A phenylalanine on a short helix marks this site on a DUF2846 domain-containing protein from Rhodospirillales. The binder was a helical miniprotein of 74 residues. All the structures and binding effects described here were computed, and none was measured.

Target sequence: MLLLKKTFAAISILLALSACGASKQAKPITGGLPAISPESARIYFYRSQVPFLAAIKPEFLVNGKSVGTAKVNQVLYRDAQPGNYEIKISSDIENPILILLKPGKARYFKAYGTTSVIRSYHAIKEVAEDEALKEIQGQKLLAPDQN

Starting binder: LLEEYMEQVRLVTRMFRKSLRIAYRMYLRARRAGKKPVSEVEREYRRNVRMAYLNYLEMLASLVEFYGEKAAAQ

Here is the predicted structure of the unmutated complex.
Amino acid sequence: MLLLKKTFAAISILLALSACGASKQAKPITGGLPAISPESARIYFYRSQVPFLAAIKPEFLVNGKSVGTAKVNQVLYRDAQPGNYEIKISSDIENPILILLKPGKARYFKAYGTTSVIRSYHAIKEVAEDEALKEIQGQKLLAPDQN
Amino acid sequence: LLEEYMEQVRLVTRMFRKSLRIAYRMYLRARRAGKKPVSEVEREYRRNVRMAYLNYLEMLASLVEFYGEKAAAQ
Repeated sequence: MLLLKKTFAAISILLALSACGASKQAKPITGGLPAISPESARIYFYRSQVPFLAAIKPEFLVNGKSVGTAKVNQVLYRDAQPGNYEIKISSDIENPILILLKPGKARYFKAYGTTSVIRSYHAIKEVAEDEALKEIQGQKLLAPDQN
Repeated sequence: LLEEYMEQVRLVTRMFRKSLRIAYRMYLRARRAGKKPVSEVEREYRRNVRMAYLNYLEMLASLVEFYGEKAAAQ
């Protein structure tokens, strides 16, 4: 009775972890990205891979709302209706980027380290698609339900 | 892996030393300008040195985290 209950609890925990982890684990980007609905727009977020900034994990903000944490080797995205959006990073909220998202198009935003000699922080910039695609190869792509 | 970590430690240590030199040059410039009380210039210098040290510690903590995760992935 007691041993069987412990076995069921262990199996249930393993199944939950397997279902959550194995079936939805983030995978490295090896070429293409998921297709975009022609009626939707997409925003990708990633960060520079600088080892000495790795513990600093600011948040990406869209219209003031967090869409995820900027972590090394992680690429986030959100699908959104076309329209006007404000893109910021929590470590540099005074420098927003105002954009117009167009149907079927993706835009790419990078958190990069600004290493002033007295202070270090992350700023955010837009990156052209061809450059962003090269930089994100090998990084883990996190779907919105995984971040 | 250890060699890469130590190279990064040396890099951030050089960045910290540079920050201290810049803080001191700012202090000297403010003293020579003579536009502020000496006590205010000294407080600004101490604040800048403190911030350089805190930034250095944060960078060291980042290296421990980054290379710790990299080692665990091996």

That phenylalanine, Phe52, lay in a target segment running from Pro51 to Lys57, and the site also took in a loop carrying Val117, Ile118 and Arg119. Each design added mutations to the incumbent, the best binder so far, and was compared with it.

## Design 1: M15I and E65R

Met15, on the binder's first helix, rested against target Phe52. Glu65, on the second, touched target Ala55, hydrogen-bonded to its backbone and formed a salt bridge with target Lys57. Computed binding went down, and the complex could not be modelled reliably. Arginine may have been repelled by the lysine, though the shorter, branched isoleucine could also have been responsible.

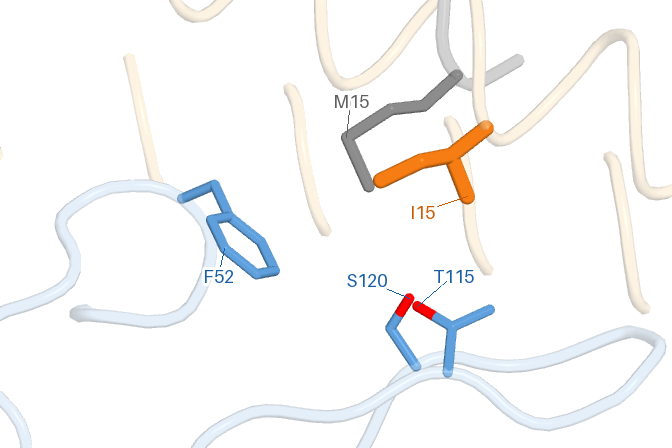
M15I near target Phe52, Thr115 and Ser120, with the old side chain gray, the new one orange and target residues blue. Throughout, dashed lines are the polar contacts of just the one model drawn; only those that persist from model to model count as bonds in the text.

## Design 2: M59T and E65R

Binder Met59 also lay against target Phe52, and Glu65 again gave up its place opposite Lys57. The design came out behind in the prediction, with its position uncertain. A small polar residue beside an aromatic ring and a reversed charge were both plausible costs.

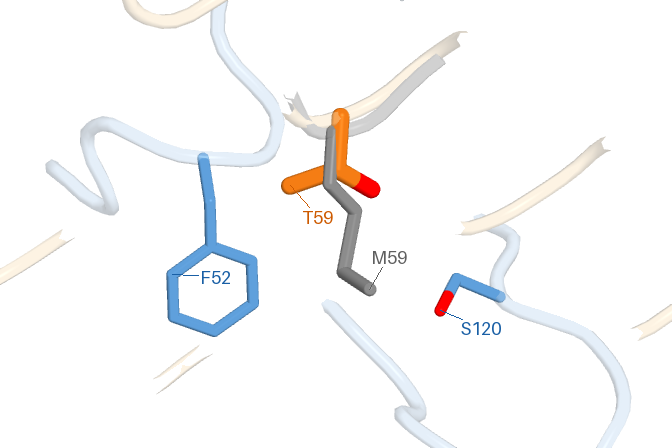
M59T near target Phe52 and Ser120, overlaid on the earlier pose.

## Design 3: L63K and E65F

Binder Leu63 covered target Pro51 and Phe52, while Glu65 supplied the salt bridge. This pair was predicted to bind worse and gave no dependable arrangement. It put a charge at a nonpolar contact and removed one from an ion pair, and either might have hurt.

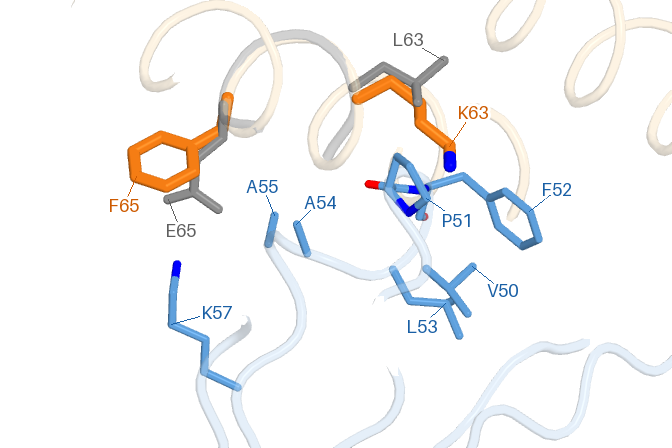
L63K and E65F near target Pro51, Phe52, Ala55 and Lys57, overlaid on the earlier pose.

## Design 4: E58D and A61L

Binder Glu58 leaned on target Ile56, and Ala61 only grazed target Ala55. Predicted binding fell, leaving no trustworthy contacts to inspect. Aspartate may have been too short to reach the isoleucine, or leucine too bulky for its space.

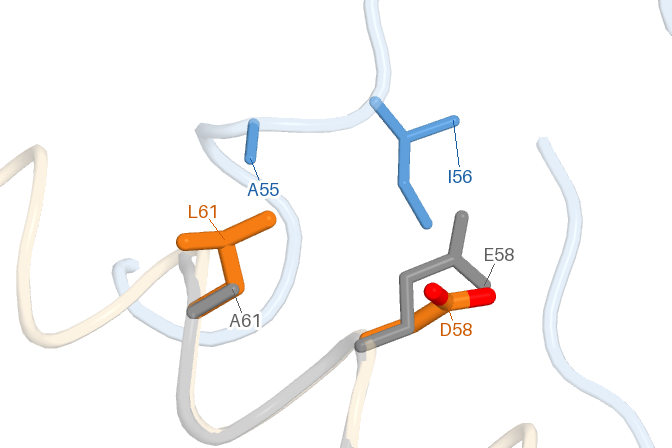
E58D and A61L near target Ala55 and Ile56, overlaid on the earlier pose.

## Design 5: M59V

Only Met59, a partner of target Phe52, changed here. The variant came out behind in the prediction and had no settled placement. Since valine is also nonpolar, the position probably needed methionine's reach or its flexible, unbranched shape.

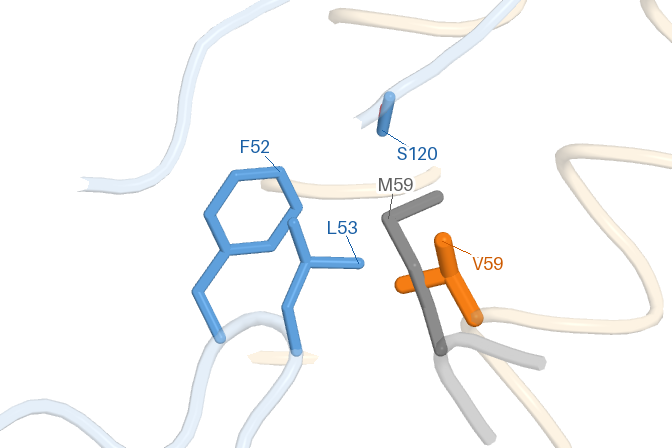
M59V near target Phe52, Leu53 and Ser120.

## Design 6: S62A and L63F

Binder Ser62 nestled against target Phe52 through Ala55, hydrogen-bonding to the backbone of Phe52, Ala54 and Ala55. Leu63 met target Pro51 and Phe52. Computed binding dropped, and the modelled complex was unreliable. The missing hydroxyl and the larger ring could not be judged separately.

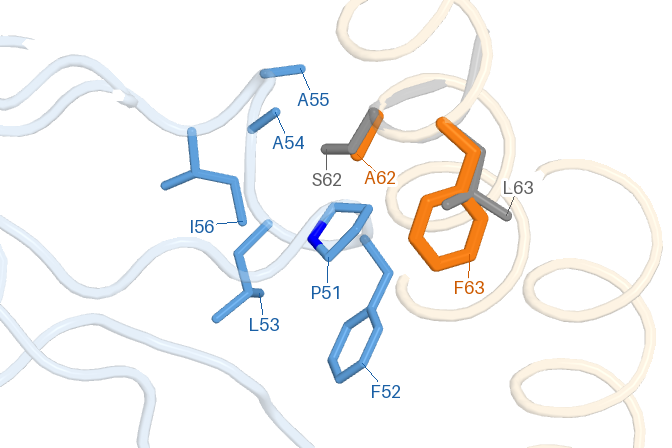
S62A and L63F near target Pro51 through Ile56, overlaid on the earlier pose.

## Design 7: S62E and E65D

Both Ser62 and Glu65 had hydrogen-bonded to the target backbone, and Glu65 also paired with Lys57. The design was predicted to bind worse, with no clear docking position. Glutamate was probably too large for serine's close quarters, and aspartate may have fallen short of the lysine.

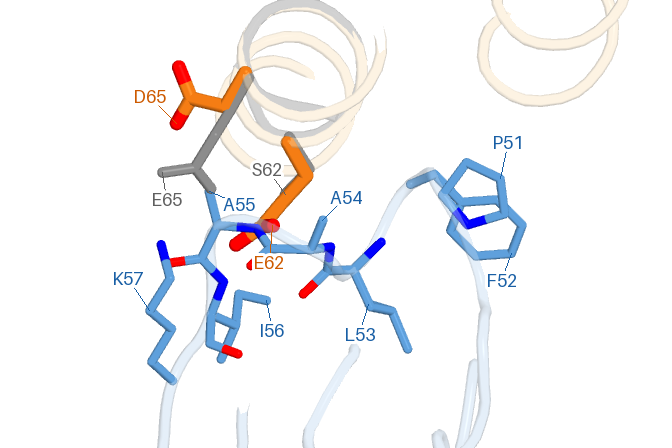
S62E and E65D near target Pro51 through Lys57, overlaid on the earlier pose.

## Design 8: L63Y and E65D

These mutations replaced the leucine on target Pro51 and Phe52 and shortened the acid facing target Lys57. The prediction put the design behind and left its placement in doubt. Both aromatic replacements at binder position 63 had now accompanied a loss, hinting at limited room, but neither was tested alone.

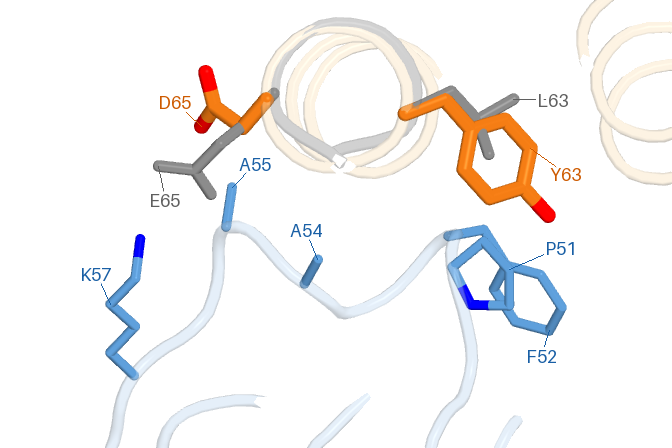
L63Y and E65D near target Pro51, Phe52, Ala55 and Lys57, overlaid on the earlier pose.

## Design 9: Q8R and S62T

Binder Gln8 touched target Pro51, and Ser62 sat against the backbone just beyond it. Computed binding went down, without a credible model of the interface. Threonine kept the hydroxyl but added a methyl group that may have crowded the target. Arginine's share was unknown.

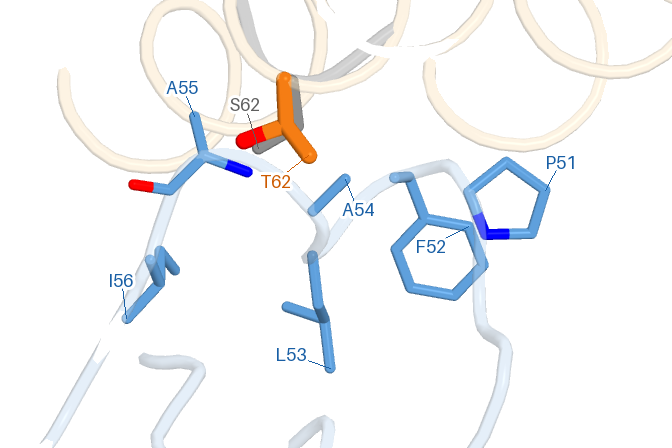
S62T near target Pro51 through Ile56, overlaid on the earlier pose.

## Design 10: N48E and E65D

Binder Asn48 lay against target Ile118, and Glu65 reached Ala55 and Lys57. This design was predicted to bind worse, and its geometry remained unresolved. A charge beside the isoleucine or the shortened acid could have explained it.

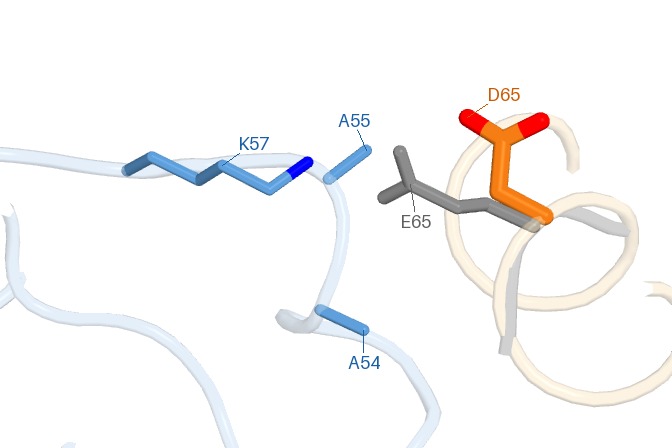
E65D near target Ala54, Ala55 and Lys57, overlaid on the earlier pose.

## Design 11: S62G

This mutation removed the side chain of binder Ser62, which had touched target Phe52 through Ala55 and hydrogen-bonded to their backbone. Computed binding went up sharply, and the design became the incumbent. Gly62 only brushed target Pro51, Ala54 and Ala55, so its own contacts did not explain the gain. Having no side chain may have let the helix settle better against the target. That would fit the losses with alanine, glutamate and threonine, although each came with a second mutation.

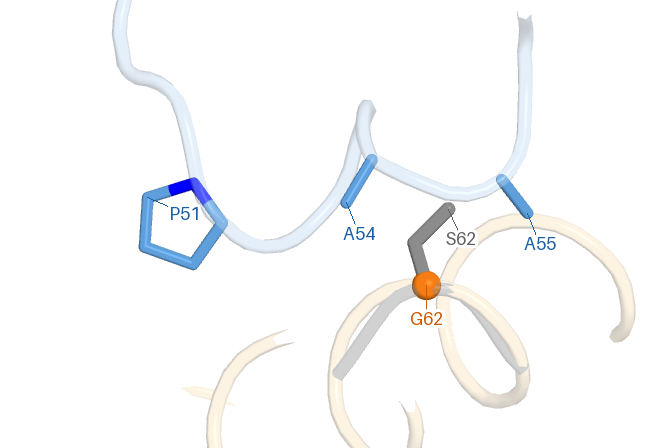
S62G near target Pro51, Ala54 and Ala55, with the old binder laid onto the new pose.

## Design 12: Q8R and N55P

In the new incumbent, Gln8 touched target Pro51, and binder Asn55 hydrogen-bonded to the backbone of target Ser120. The variant came out far behind in the prediction and could not be placed with confidence. Proline was the likelier cause, since it would remove that bond and disrupt the second helix, but arginine was not ruled out.

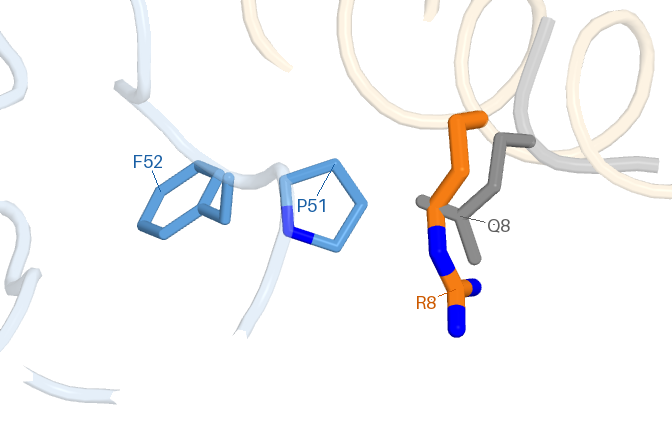
Q8R near target Pro51 and Phe52.

## Design 13: E58M and F66Y

Binder Glu58 rested on target Ile56, while Phe66 met target Pro51, Ala54 and Val72. The design was predicted to bind better, and both mutations were carried forward. Met58 contacted Ala55 as well as Ile56, and Tyr66 kept Pro51 and Val72 but lost Ala54. A long nonpolar chain plausibly suited these aliphatic target residues better than an acid, though the credit belonged to the pair.

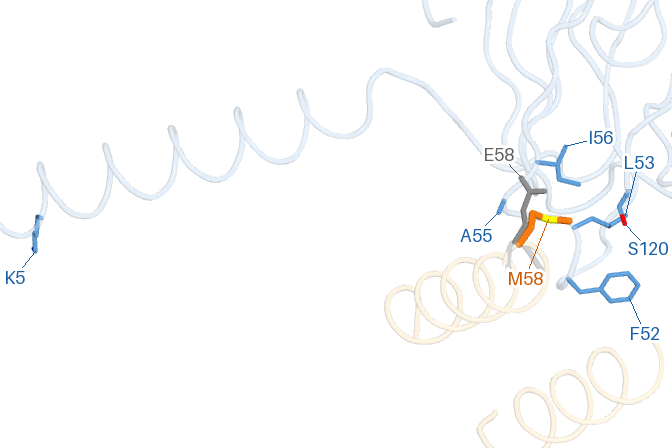
E58M near target Phe52, Leu53, Ala55 and Ile56.

## Design 14: S19N and A23L

On the first helix, Ser19 touched target Val117 and hydrogen-bonded to its backbone, whereas Ala23 had no lasting target contact. The pair came out ahead in the prediction and joined the incumbent. Asn19 preserved both of serine's interactions, and Leu23 reached target Val117 and Ile118. Added cover for this hydrophobic loop was a likely reason, although asparagine may have helped too.

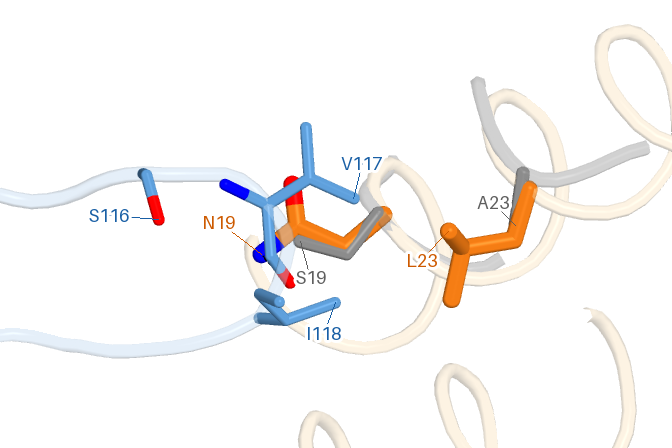
S19N and A23L near target Ser116, Val117 and Ile118.

## Design 15: L23K and M59I

Binder Leu23 covered target Val117 and Ile118, and Met59 lay against target Phe52. Computed binding fell steeply, and no convincing complex emerged. Lysine brought a charge to a hydrophobic patch, while isoleucine, like threonine and valine before it, branches close to the backbone. Either could have spoiled the fit.

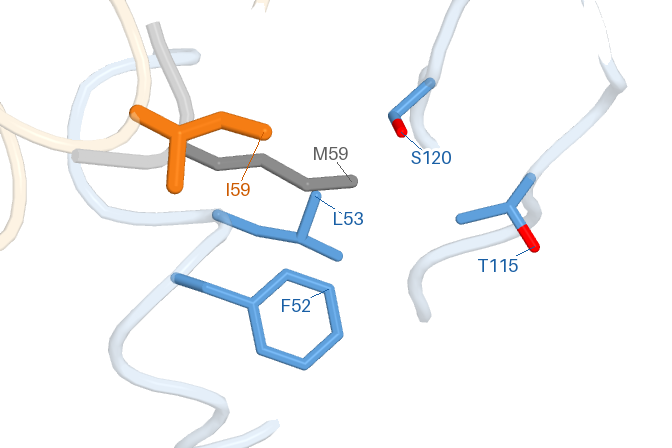
M59I near target Phe52, Leu53, Thr115 and Ser120.

## Design 16: Q8E

Binder Gln8, in contact with target Pro51, became an acid of similar size. Predicted binding was essentially unchanged, and the incumbent stayed. Glu8 made only glancing contact with target Pro51 and Phe52, suggesting that glutamine's contact had contributed little.

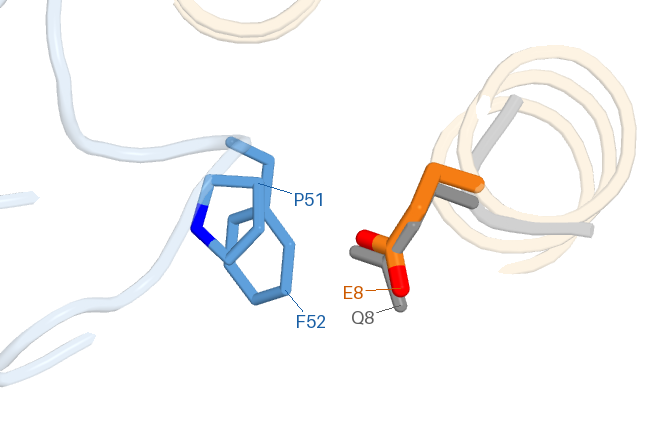
Q8E near target Pro51 and Phe52.

## The final binder

Design 14 was the best overall, carrying S19N, A23L, E58M, S62G and F66Y. It was predicted to bind far better than the starting binder, with a confidently modelled interface.

Final sequence: LLEEYMEQVRLVTRMFRKNLRILYRMYLRARRAGKKPVSEVEREYRRNVRMAYLNYLMMLAGLVEYYGEKAAAQ

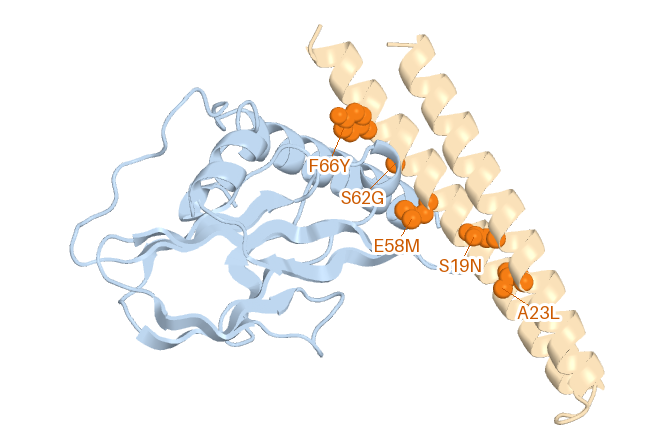
The final complex, with the target pale blue, the binder pale orange and side chains that differ from the start as orange spheres.

## What the target wants

The predictions favored a nonpolar cradle for target Phe52, formed by binder Leu11, Val12, Met15, Met59 and Leu63, with Tyr66 and Tyr67 against target Pro51. The clearest preferences, each isolated by a single mutation, were glycine over serine at binder position 62 and methionine over valine at 59. Position 8 accepted glutamine or glutamate.

On evidence from paired mutations, they also favored methionine at binder position 58, facing target Ala55 and Ile56, and leucine at 23. That leucine covered the target's Val117 and Ile118 loop along with binder Ile22, Asn48 and Met51. The polar anchors were binder Asn19 to the Val117 backbone, Asn55 to Ser120 and Glu65 to Lys57. Every design that replaced Glu65 lost ground in the prediction, though always with another mutation present.

The predictions argued against short, branched residues at binder position 59 and, more tentatively, against bulk at 62, aromatic rings at 63, lysine at 23 or 63 and proline within the second helix.